# A nanobody against a TlpA-family disulfide reductase

A proline, the first of two between the cysteines of a Trp-Cys-Pro-Pro-Cys motif, juts into the site studied here. The target is a TlpA disulfide reductase family protein from Rhodospirillales, possibly a single domain of it. All structures and outcomes below are model predictions, with no binding measurements behind them.

Target sequence: MVSILTRLALGRFIHLSAFVAIAFWGATAGAAEPPKFAGISGDFSPIDPPEQIAAPKFQDKMGQPVGLDDFKGKVVVLNFWATWCPPCVAEMPALDQLQSDLGGKDFAVVAVSTDRQGIKKSAPFYRRAGIKNLSLYNDTRGSLQEAFQARSLPFTVVIDREGRLVGRIEGAAQWDSTAAKALIAHYLKGNAS

Starting nanobody: EVQLQASGGGLVQPGGSLRLSCAASGIVSSIKVVSWYRQAPGKQREVVATILKTDFPLYQDSVEGRFTISRDMAKNTVYLQMNSLKPEDTAVYFCNARTRLPFLKAYWGQGTQVTVSS

The predicted pose of the binder on its target:
């Protein structure tokens, strides 16, 4: 009686050990940590693993629907601002310069006004502040802002090429700085290296 | 370094007017934006109006059409003209400046009390 049960138990332990070894094979090395980026109110806070957000559509300058899916393939600096927000309007030239320096097939700054009156508020600001490179976007219902939990302004998130949230920063920052560009360069390389 | 001195508060009846002044001194050429904030008792401080270096004004919706922000560059002074005052405008008013260098560093003036009493 004992010999048959002992042979079966030993064979099962060998299979269990093989499954345990296979289970550890799939452990991924964590992505390299992004460079530090400090704003005036706090630092860029990375989100790892990247998070998929069900983001509602917002509006372009003609009031047409735009989705974050329209930017897939690009790293996106998604910025929430308003004309009544002093640190927002003060940082906008730096965001405009960042778009001028890095904007293209791989990168976009998407500055989204949360002004309830939409383009009636945001367009005069672009004109008078000399914003030349940023496209004009509006979230007049606040639904995009709510999806990202942007409860204070300015609020900025970084979206990877796959459309996933990779980090956030509250408050204004010097977006045309070497540190900001180093942060963006990190995500332009992606996780697939 | 920037120093701000706010003045011009007082007591008025509903429908009255006041003009607040924010005089700037120190390295005023570094100022990028100037704003007026207000804080009512027990409430969070809120922005009222902002003036850009280009003299472009921006207003909170609740004061647009009643308040006017302006600047006198010769005096390095920003004004808030407050017309058609309501009891809801009762607050301590503060001016704020943010500089280009240091990047967006905030400087605050002392508060000036505005009281609109029936």
């Amino acid at each position: 009686m004992v010999s048959i049960l002992t042979r079966l138990a030993l064979g099962r332990f060998i299979h269990l050990s093989a499954f345990v070894a296979i289970a550890f094979w799939g452990a991924t090395a964590g992505a390299a940590e992004p460079p530090k980026f400090a704003g005036i109110s706090g630092d860029f806070s990375p989100i790892d693993p990247p998070e998929q957000i069900a983001a509602p559509k917002f509006q372009d300058k003609m009031g047409q629907p735009v989705g974050l899916d329209d930017f897939k393939g690009k790293v996106v600096v998604l910025n929430f601002w308003a004309t009544w927000c002093p640190p927002c309007v003060a940082e906008m030239p730096a965001l405009d310069q960042l778009q001028s320096d890095l904007g293209g097939k791989d990168f976009a700054v998407v500055a989204v006004s949360t002004d309830r009156q939409g383009i009636k508020k945001s367009a005069p600001f672009y004109r008078r502040a000399g914003i030349k490179n940023l496209s004009l976007y509006n979230d007049t219902r606040g639904s995009l802002q709510e999806a990202f939990q942007a409860r204070s302004l300015p609020f900025t998130v970084v979206i990877d090429r796959e459309g996933r949230l990779v980090g956030r920063i509250e408050g204004a920052a010097q977006w045309d700085s070497t540190a900001a560009k180093a942060l963006i360069a990190h995500y332009l390389k992606g996780n697939a290296s | 370094e920037v120093q701000l001195q706010a003045s011009g508060g007082g007591l008025v009846q509903p429908g009255g007017s006041l003009r607040l002044s924010c005089a700037a001194s120190g390295i005023v050429s570094s100022i990028k934006v100037v704003s007026w904030y207000r804080q009512a008792p027990g409430k969070q401080r809120e922005v009222v109006a902002t003036i850009l270096k280009t003299d472009f004004p921006l207003y909170q919706d609740s004061v647009e059409g009643r308040f006017t922000i302006s600047r006198d560059m010769a005096k390095n002074t920003v004004y808030l003209q407050m017309n058609s005052l309501k009891p809801e405008d009762t607050a301590v008013y503060f001016c704020n400046a943010r500089t280009r260098l240091p990047f967006l560093k905030a400087y605050w003036g002392q508060g000036t009390q505005v009281t609109v009493s029936s």

Numbering runs sequentially along each chain, without an antibody scheme. That proline is target Pro86, which the binder meets with Ser35, Tyr37 and Val47. Each trial mutates the current lead, and its mutations carry forward only if it outperforms that lead. Residues belong to the binder unless marked as the target's.

## Trial 1: glutamine in place of Thr54, tyrosine in place of Leu101

Thr54 in CDR2 grazes target Arg128, while Leu101 in CDR3 has no lasting contact. What do larger polar residues do here?

Result: The variant scores above the starting design and becomes the current lead. Neither new side chain adds contacts, but Asp55 gains a backbone hydrogen bond to target Arg128, and Phe56 trades target Pro124 for Phe125 and Ala129. Leu52 leaves target Phe125. The benefit may come from CDR2 resettling.

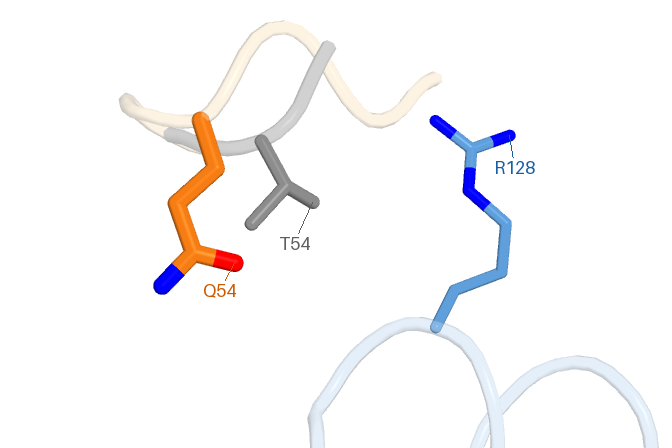
Glutamine in place of Thr54 beside target Arg128, with the old side chain gray, the new one orange and the target blue. Dashes in these pictures mark polar contacts in a single prediction; the text follows the consensus of the predictions, so the two can differ.

## Trial 2: serine in place of Thr50, isoleucine in place of Tyr59

In CDR2, Thr50 rests against target Pro86, and Tyr59 brushes target Trp84 and Lys121. What follows from shrinking both?

Result: Binding is predicted to weaken. Ser50 hardly reaches the proline, Ile59 only brushes the lysine, and Asp55 loses its hydrogen bond. Threonine's methyl group may help cover the proline ring.

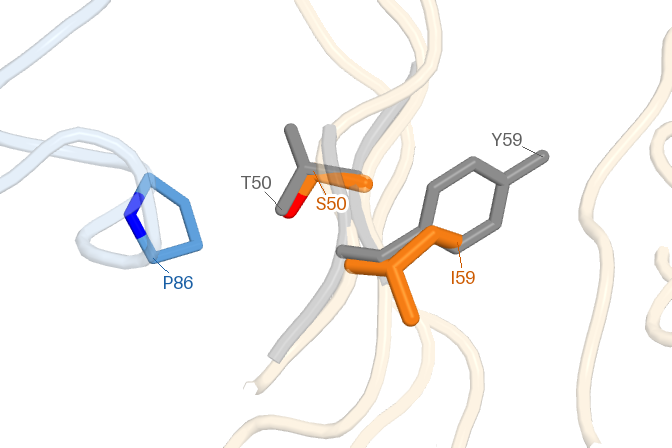
Serine in place of Thr50 and isoleucine in place of Tyr59, with target Pro86.

## Trial 3: asparagine in place of both Lys32 and Phe103

Lys32 in CDR1 hydrogen-bonds to the backbone of target Ala90, and Phe103 in CDR3 lies against target Ile40, Ala173 and Gln174. How do small amides compare?

Result: This variant is less likely to bind, by the model. Asn32 keeps the hydrogen bond, but Asn103 only skims target Ile40 and Gln174, and Asp55's bond disappears. Lost CDR3 packing is a plausible cause in this lead.

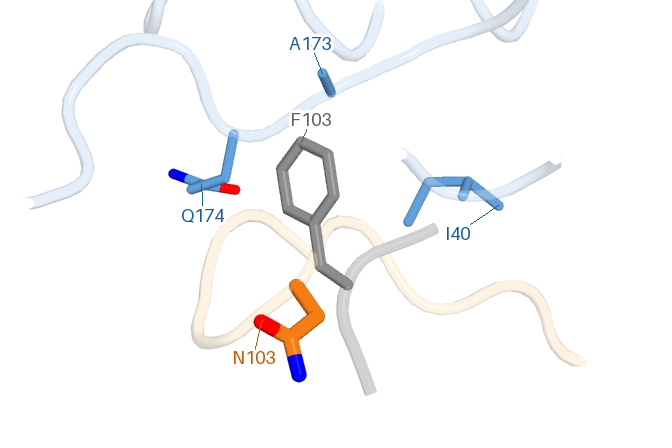
Asparagine in place of Phe103, with target Ile40, Ala173 and Gln174.

## Trial 4: serine in place of Phe56, glutamine in place of Arg98

Phe56 covers target Phe125, Arg128 and Ala129, while Arg98 in CDR3 lightly touches target Ile40 and Pro87. What happens without the ring and the charge?

Result: The pair is predicted to destabilize the complex greatly, and no reliable pose emerges. Serine probably leaves the helix face uncovered, though Gln98 may share the blame.

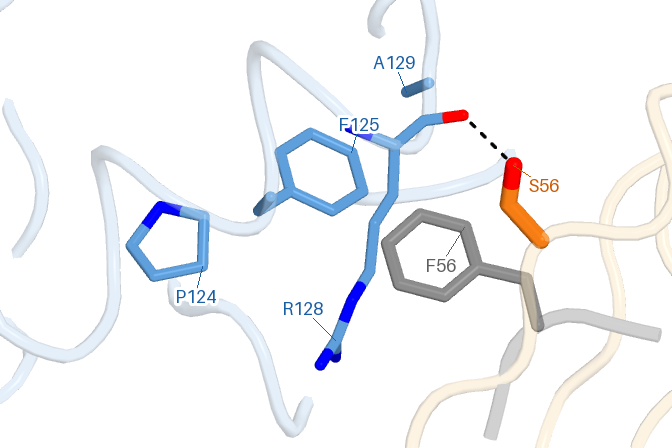
Serine in place of Phe56, with target Pro124, Phe125, Arg128 and Ala129.

## Trial 5: glutamate in place of Tyr59, leucine in place of Phe103

Tyr59 sits near target Trp84 and Lys121, and Phe103 against target Ile40, Ala173 and Gln174. Do an acid and an aliphatic group suit these spots?

Result: The variant scores far below the current lead, with no dependable placement. Any attraction between glutamate and the lysine appears insufficient, and the two mutations' costs cannot be separated.

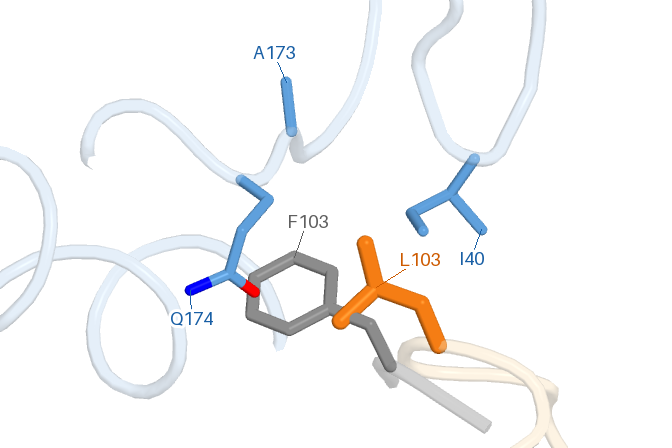
Leucine in place of Phe103, with target Ile40, Ala173 and Gln174.

## Trial 6: tryptophan in place of Ser35, isoleucine in place of Leu104

Ser35 in CDR1 meets target Pro86, and Leu104 in CDR3 contacts target Ile40 and Ala90. What do added bulk and altered branching bring?

Result: Predicted binding is much weaker, and the pose is uncertain. Tryptophan may crowd the proline, or isoleucine may fit leucine's space poorly.

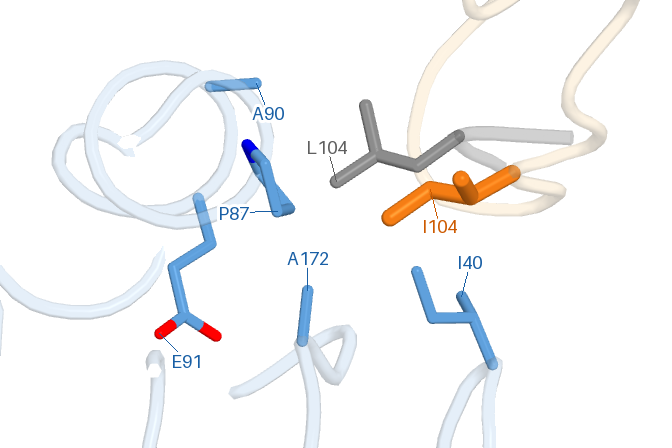
Isoleucine in place of Leu104, laid onto the earlier design's pose, with target Ile40, Pro87, Ala90, Glu91 and Ala172.

## Trial 7: tryptophan in place of Gln54, glutamine in place of Arg98

Gln54 grazes target Arg128, and Arg98 grazes target Ile40 and Pro87. How much do such light contacts matter?

Result: By the model, binding becomes far less likely, with no credible pose. Gln98 also appears in trial 4, which makes it a suspect, but it is never tested alone.

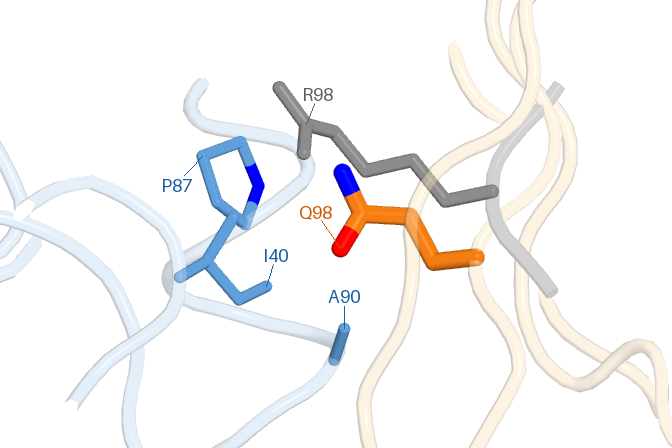
Glutamine in place of Arg98, with target Ile40, Pro87 and Ala90.

## Trial 8: tryptophan in place of Phe56, threonine in place of Phe103

Phe56 lies on the target helix bearing Phe125, and Phe103 on the target loop bearing Gln174. What if one grows while the other shrinks?

Result: The variant falls far below the current lead in score and cannot be placed with confidence. The larger ring may fit the helix badly, while threonine offers the loop less surface.

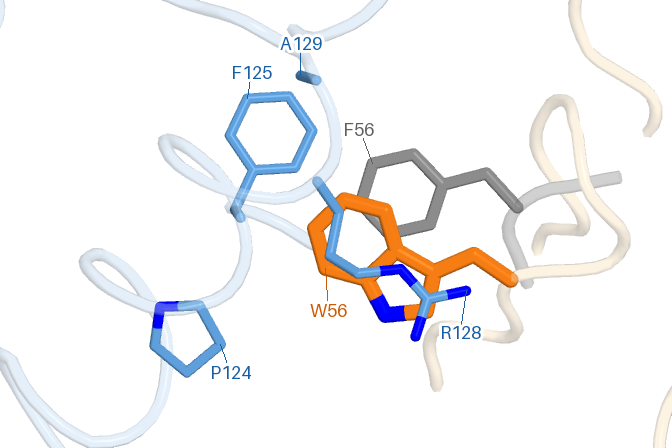
Tryptophan in place of Phe56, with target Pro124, Phe125, Arg128 and Ala129.

## Trial 9: glycine in place of Ser35, tyrosine in place of Leu58

Ser35 touches target Pro86, and Leu58 in CDR2 contacts target Val89 and Phe125. What comes of removing one side chain and enlarging the other?

Result: The model predicts a strongly destabilized complex and settles on no pose. Together with trial 6, this suggests that position 35 needs a small side chain, although tyrosine could also crowd its neighbours.

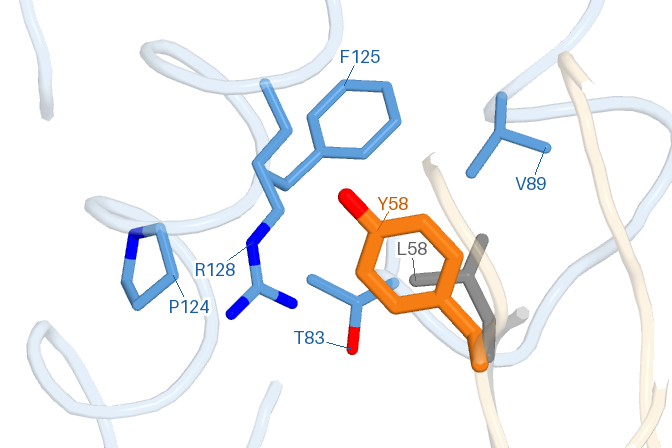
Tyrosine in place of Leu58, with target Thr83, Val89, Pro124, Phe125 and Arg128.

## Trial 10: tyrosine in place of Phe56, phenylalanine in place of Leu58

Phe56 and Leu58 both touch target Phe125, the first also reaching target Arg128 and Ala129, the second target Val89. How do these conservative mutations fare?

Result: The variant is predicted to bind much more weakly. Tyr56 retains only target Arg128, Phe58 swaps target Val89 for Thr83, and Asp55 loses its hydrogen bond. This patch seems to demand a precise shape as well as hydrophobicity.

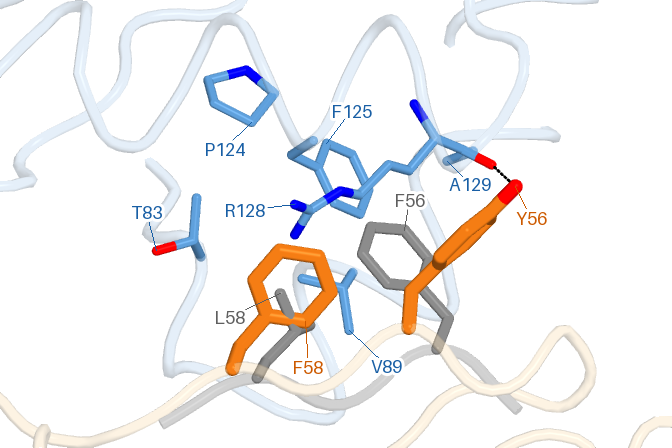
Tyrosine in place of Phe56 and phenylalanine in place of Leu58, with target Thr83, Val89, Pro124, Phe125, Arg128 and Ala129.

## Trial 11: leucine in place of Phe56, glycine in place of Phe103

These rings cover separate patches, around target Phe125 and target Ala173. What is the effect of replacing both with smaller residues?

Result: Binding is far less likely, by the model, and no trustworthy pose appears. All four replacements of Phe56 fare badly, suggesting a close fit, though each comes with a second mutation.

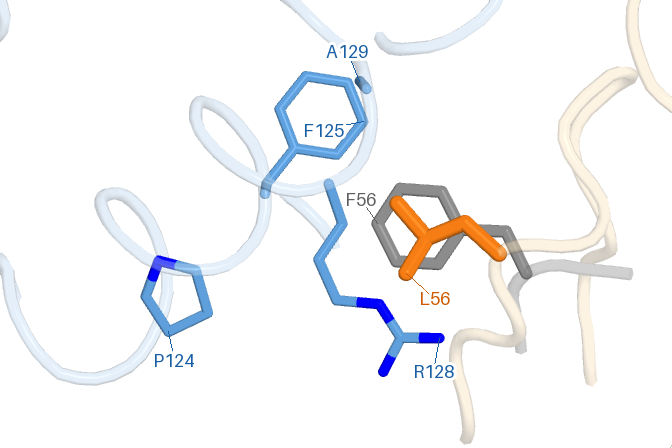
Leucine in place of Phe56, with target Pro124, Phe125, Arg128 and Ala129.

## Trial 12: aspartate in place of Gln54, leucine in place of Phe103

Gln54 lies just within reach of target Arg128, and Phe103 contacts target Ile40, Ala173 and Gln174. How does an acid near the arginine fare alongside a smaller hydrophobe?

Result: The design scores far below the current lead, and its placement is unresolved. Leu103, shared with trial 5, may be responsible, but no contacts are available to explain the drop.

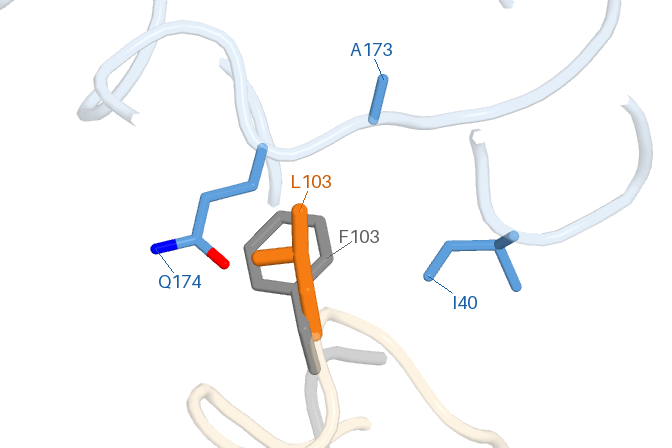
Leucine in place of Phe103, with target Ile40, Ala173 and Gln174.

## Trial 13: leucine in place of Val33, tryptophan in place of Arg98

Val33 in CDR1 only just reaches target Ala90, and Arg98 skims target Ile40 and Pro87. What do larger hydrophobic residues do here?

Result: The variant is predicted to bind more tightly and becomes the current lead. Leu33 presses on target Pro86 and Ala90, and Trp98 spans target Ile40, Pro87, Ala90 and Ala172. Arg100 gains packing on target Pro93 and a salt bridge to target Asp176. Filling nonpolar space probably outweighs the losses, which include Lys32's hydrogen bond and Leu58's contact with target Val89.

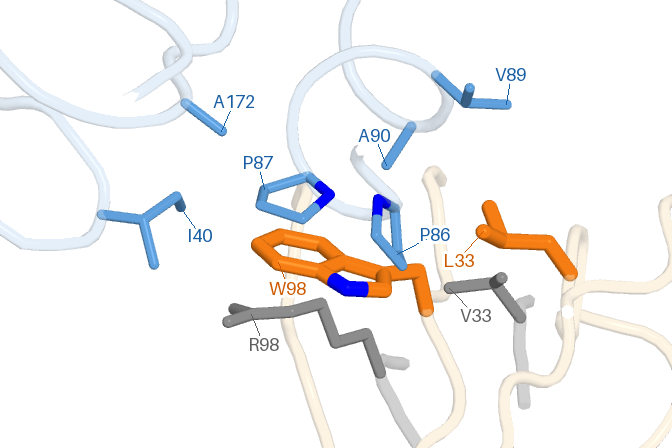
Tryptophan in place of Arg98 and leucine in place of Val33, with target Ile40, Pro86, Pro87, Val89, Ala90 and Ala172.

## Trial 14: leucine in place of Lys32, glutamate in place of Phe103

In the current lead, Lys32 has no lasting contact, and Phe103 merely brushes target Gln174. What follows from making the first nonpolar and the second acidic?

Result: The mutations are predicted to stabilize the complex, and this variant takes over as the current lead. Leu32 settles on target Ala90, Leu33 adds target Val89, and Gln54 packs against target Ala129. Glu103 stays peripheral. The gain plausibly comes from CDR1 packing, with Phe103 now expendable because it has already lost most of its contacts.

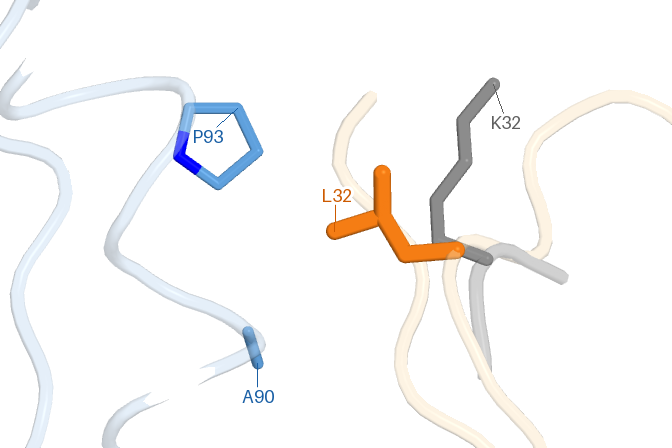
Leucine in place of Lys32, with target Ala90 and Pro93.

## Trial 15: tyrosine in place of Gln54, histidine in place of Leu104

Gln54 hydrogen-bonds to the backbone of target Ala129. Leu104 contacts target Ile40, Ala90, Glu91 and Ala172 through Gln174, with a backbone hydrogen bond to the last. How do rings compare?

Result: Much weaker binding is predicted, so the current lead stands. Tyr54 makes no lasting contact, and His104 keeps only packing on target Ile40, Glu91 and Gln174. Both hydrogen bonds vanish, suggesting that the rings fit these spots poorly.

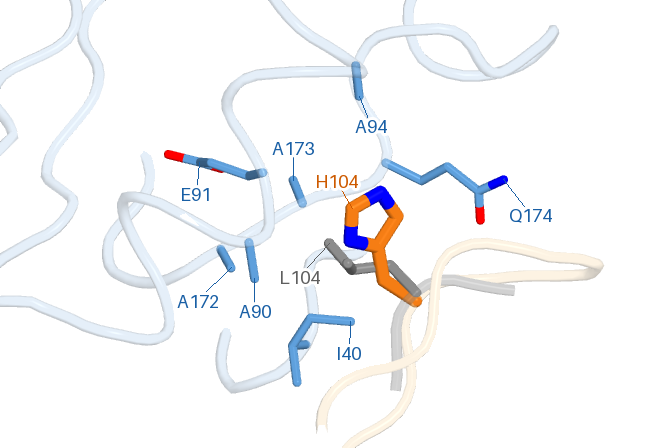
Histidine in place of Leu104, with target Ile40, Ala90, Glu91, Ala94, Ala172, Ala173 and Gln174.

## What the target wants from a binder

The best design comes from trial 14 and scores far above the start, with a confidently predicted interface. It carries six mutations: Leu32, Leu33, Gln54, Trp98, Tyr101 and Glu103.

Final nanobody: EVQLQASGGGLVQPGGSLRLSCAASGIVSSILLVSWYRQAPGKQREVVATILKQDFPLYQDSVEGRFTISRDMAKNTVYLQMNSLKPEDTAVYFCNAWTRYPELKAYWGQGTQVTVSS

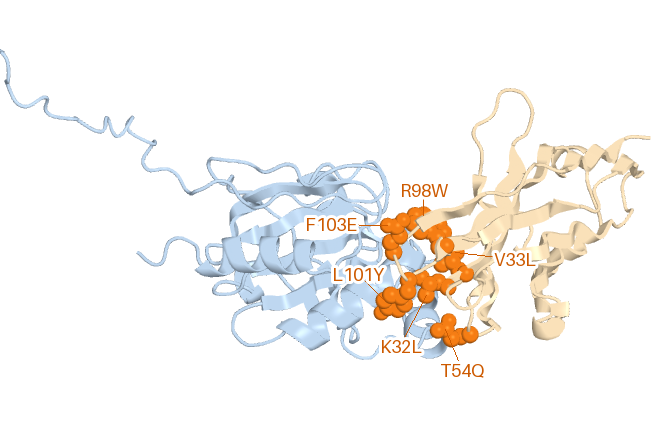
The final complex, with the target pale blue, the binder pale orange and side chains that differ from the start as orange spheres.

Because the mutations come in pairs, preferences at single positions are inferences. The predictions favor nonpolar cover for target Pro86, Pro87, Val89 and Ala90: leucines at 32 and 33, tryptophan at 98, and a small serine at 35 alongside Tyr37 and Val47. They favor Phe56 on the target helix around Phe125, and Leu104 between target Ile40 and the loop bearing Ala172. Gln54's hydrogen bond and Arg100's salt bridge supply polar anchors.

The predictions argue against replacing Phe56 or Leu104, even with similar residues, against rings at 54 or 58, against tryptophan or glycine at 35, and against glutamine at 98. Position 103 appears to depend on context, accepting glutamate once the neighbouring CDR3 residues carry the packing.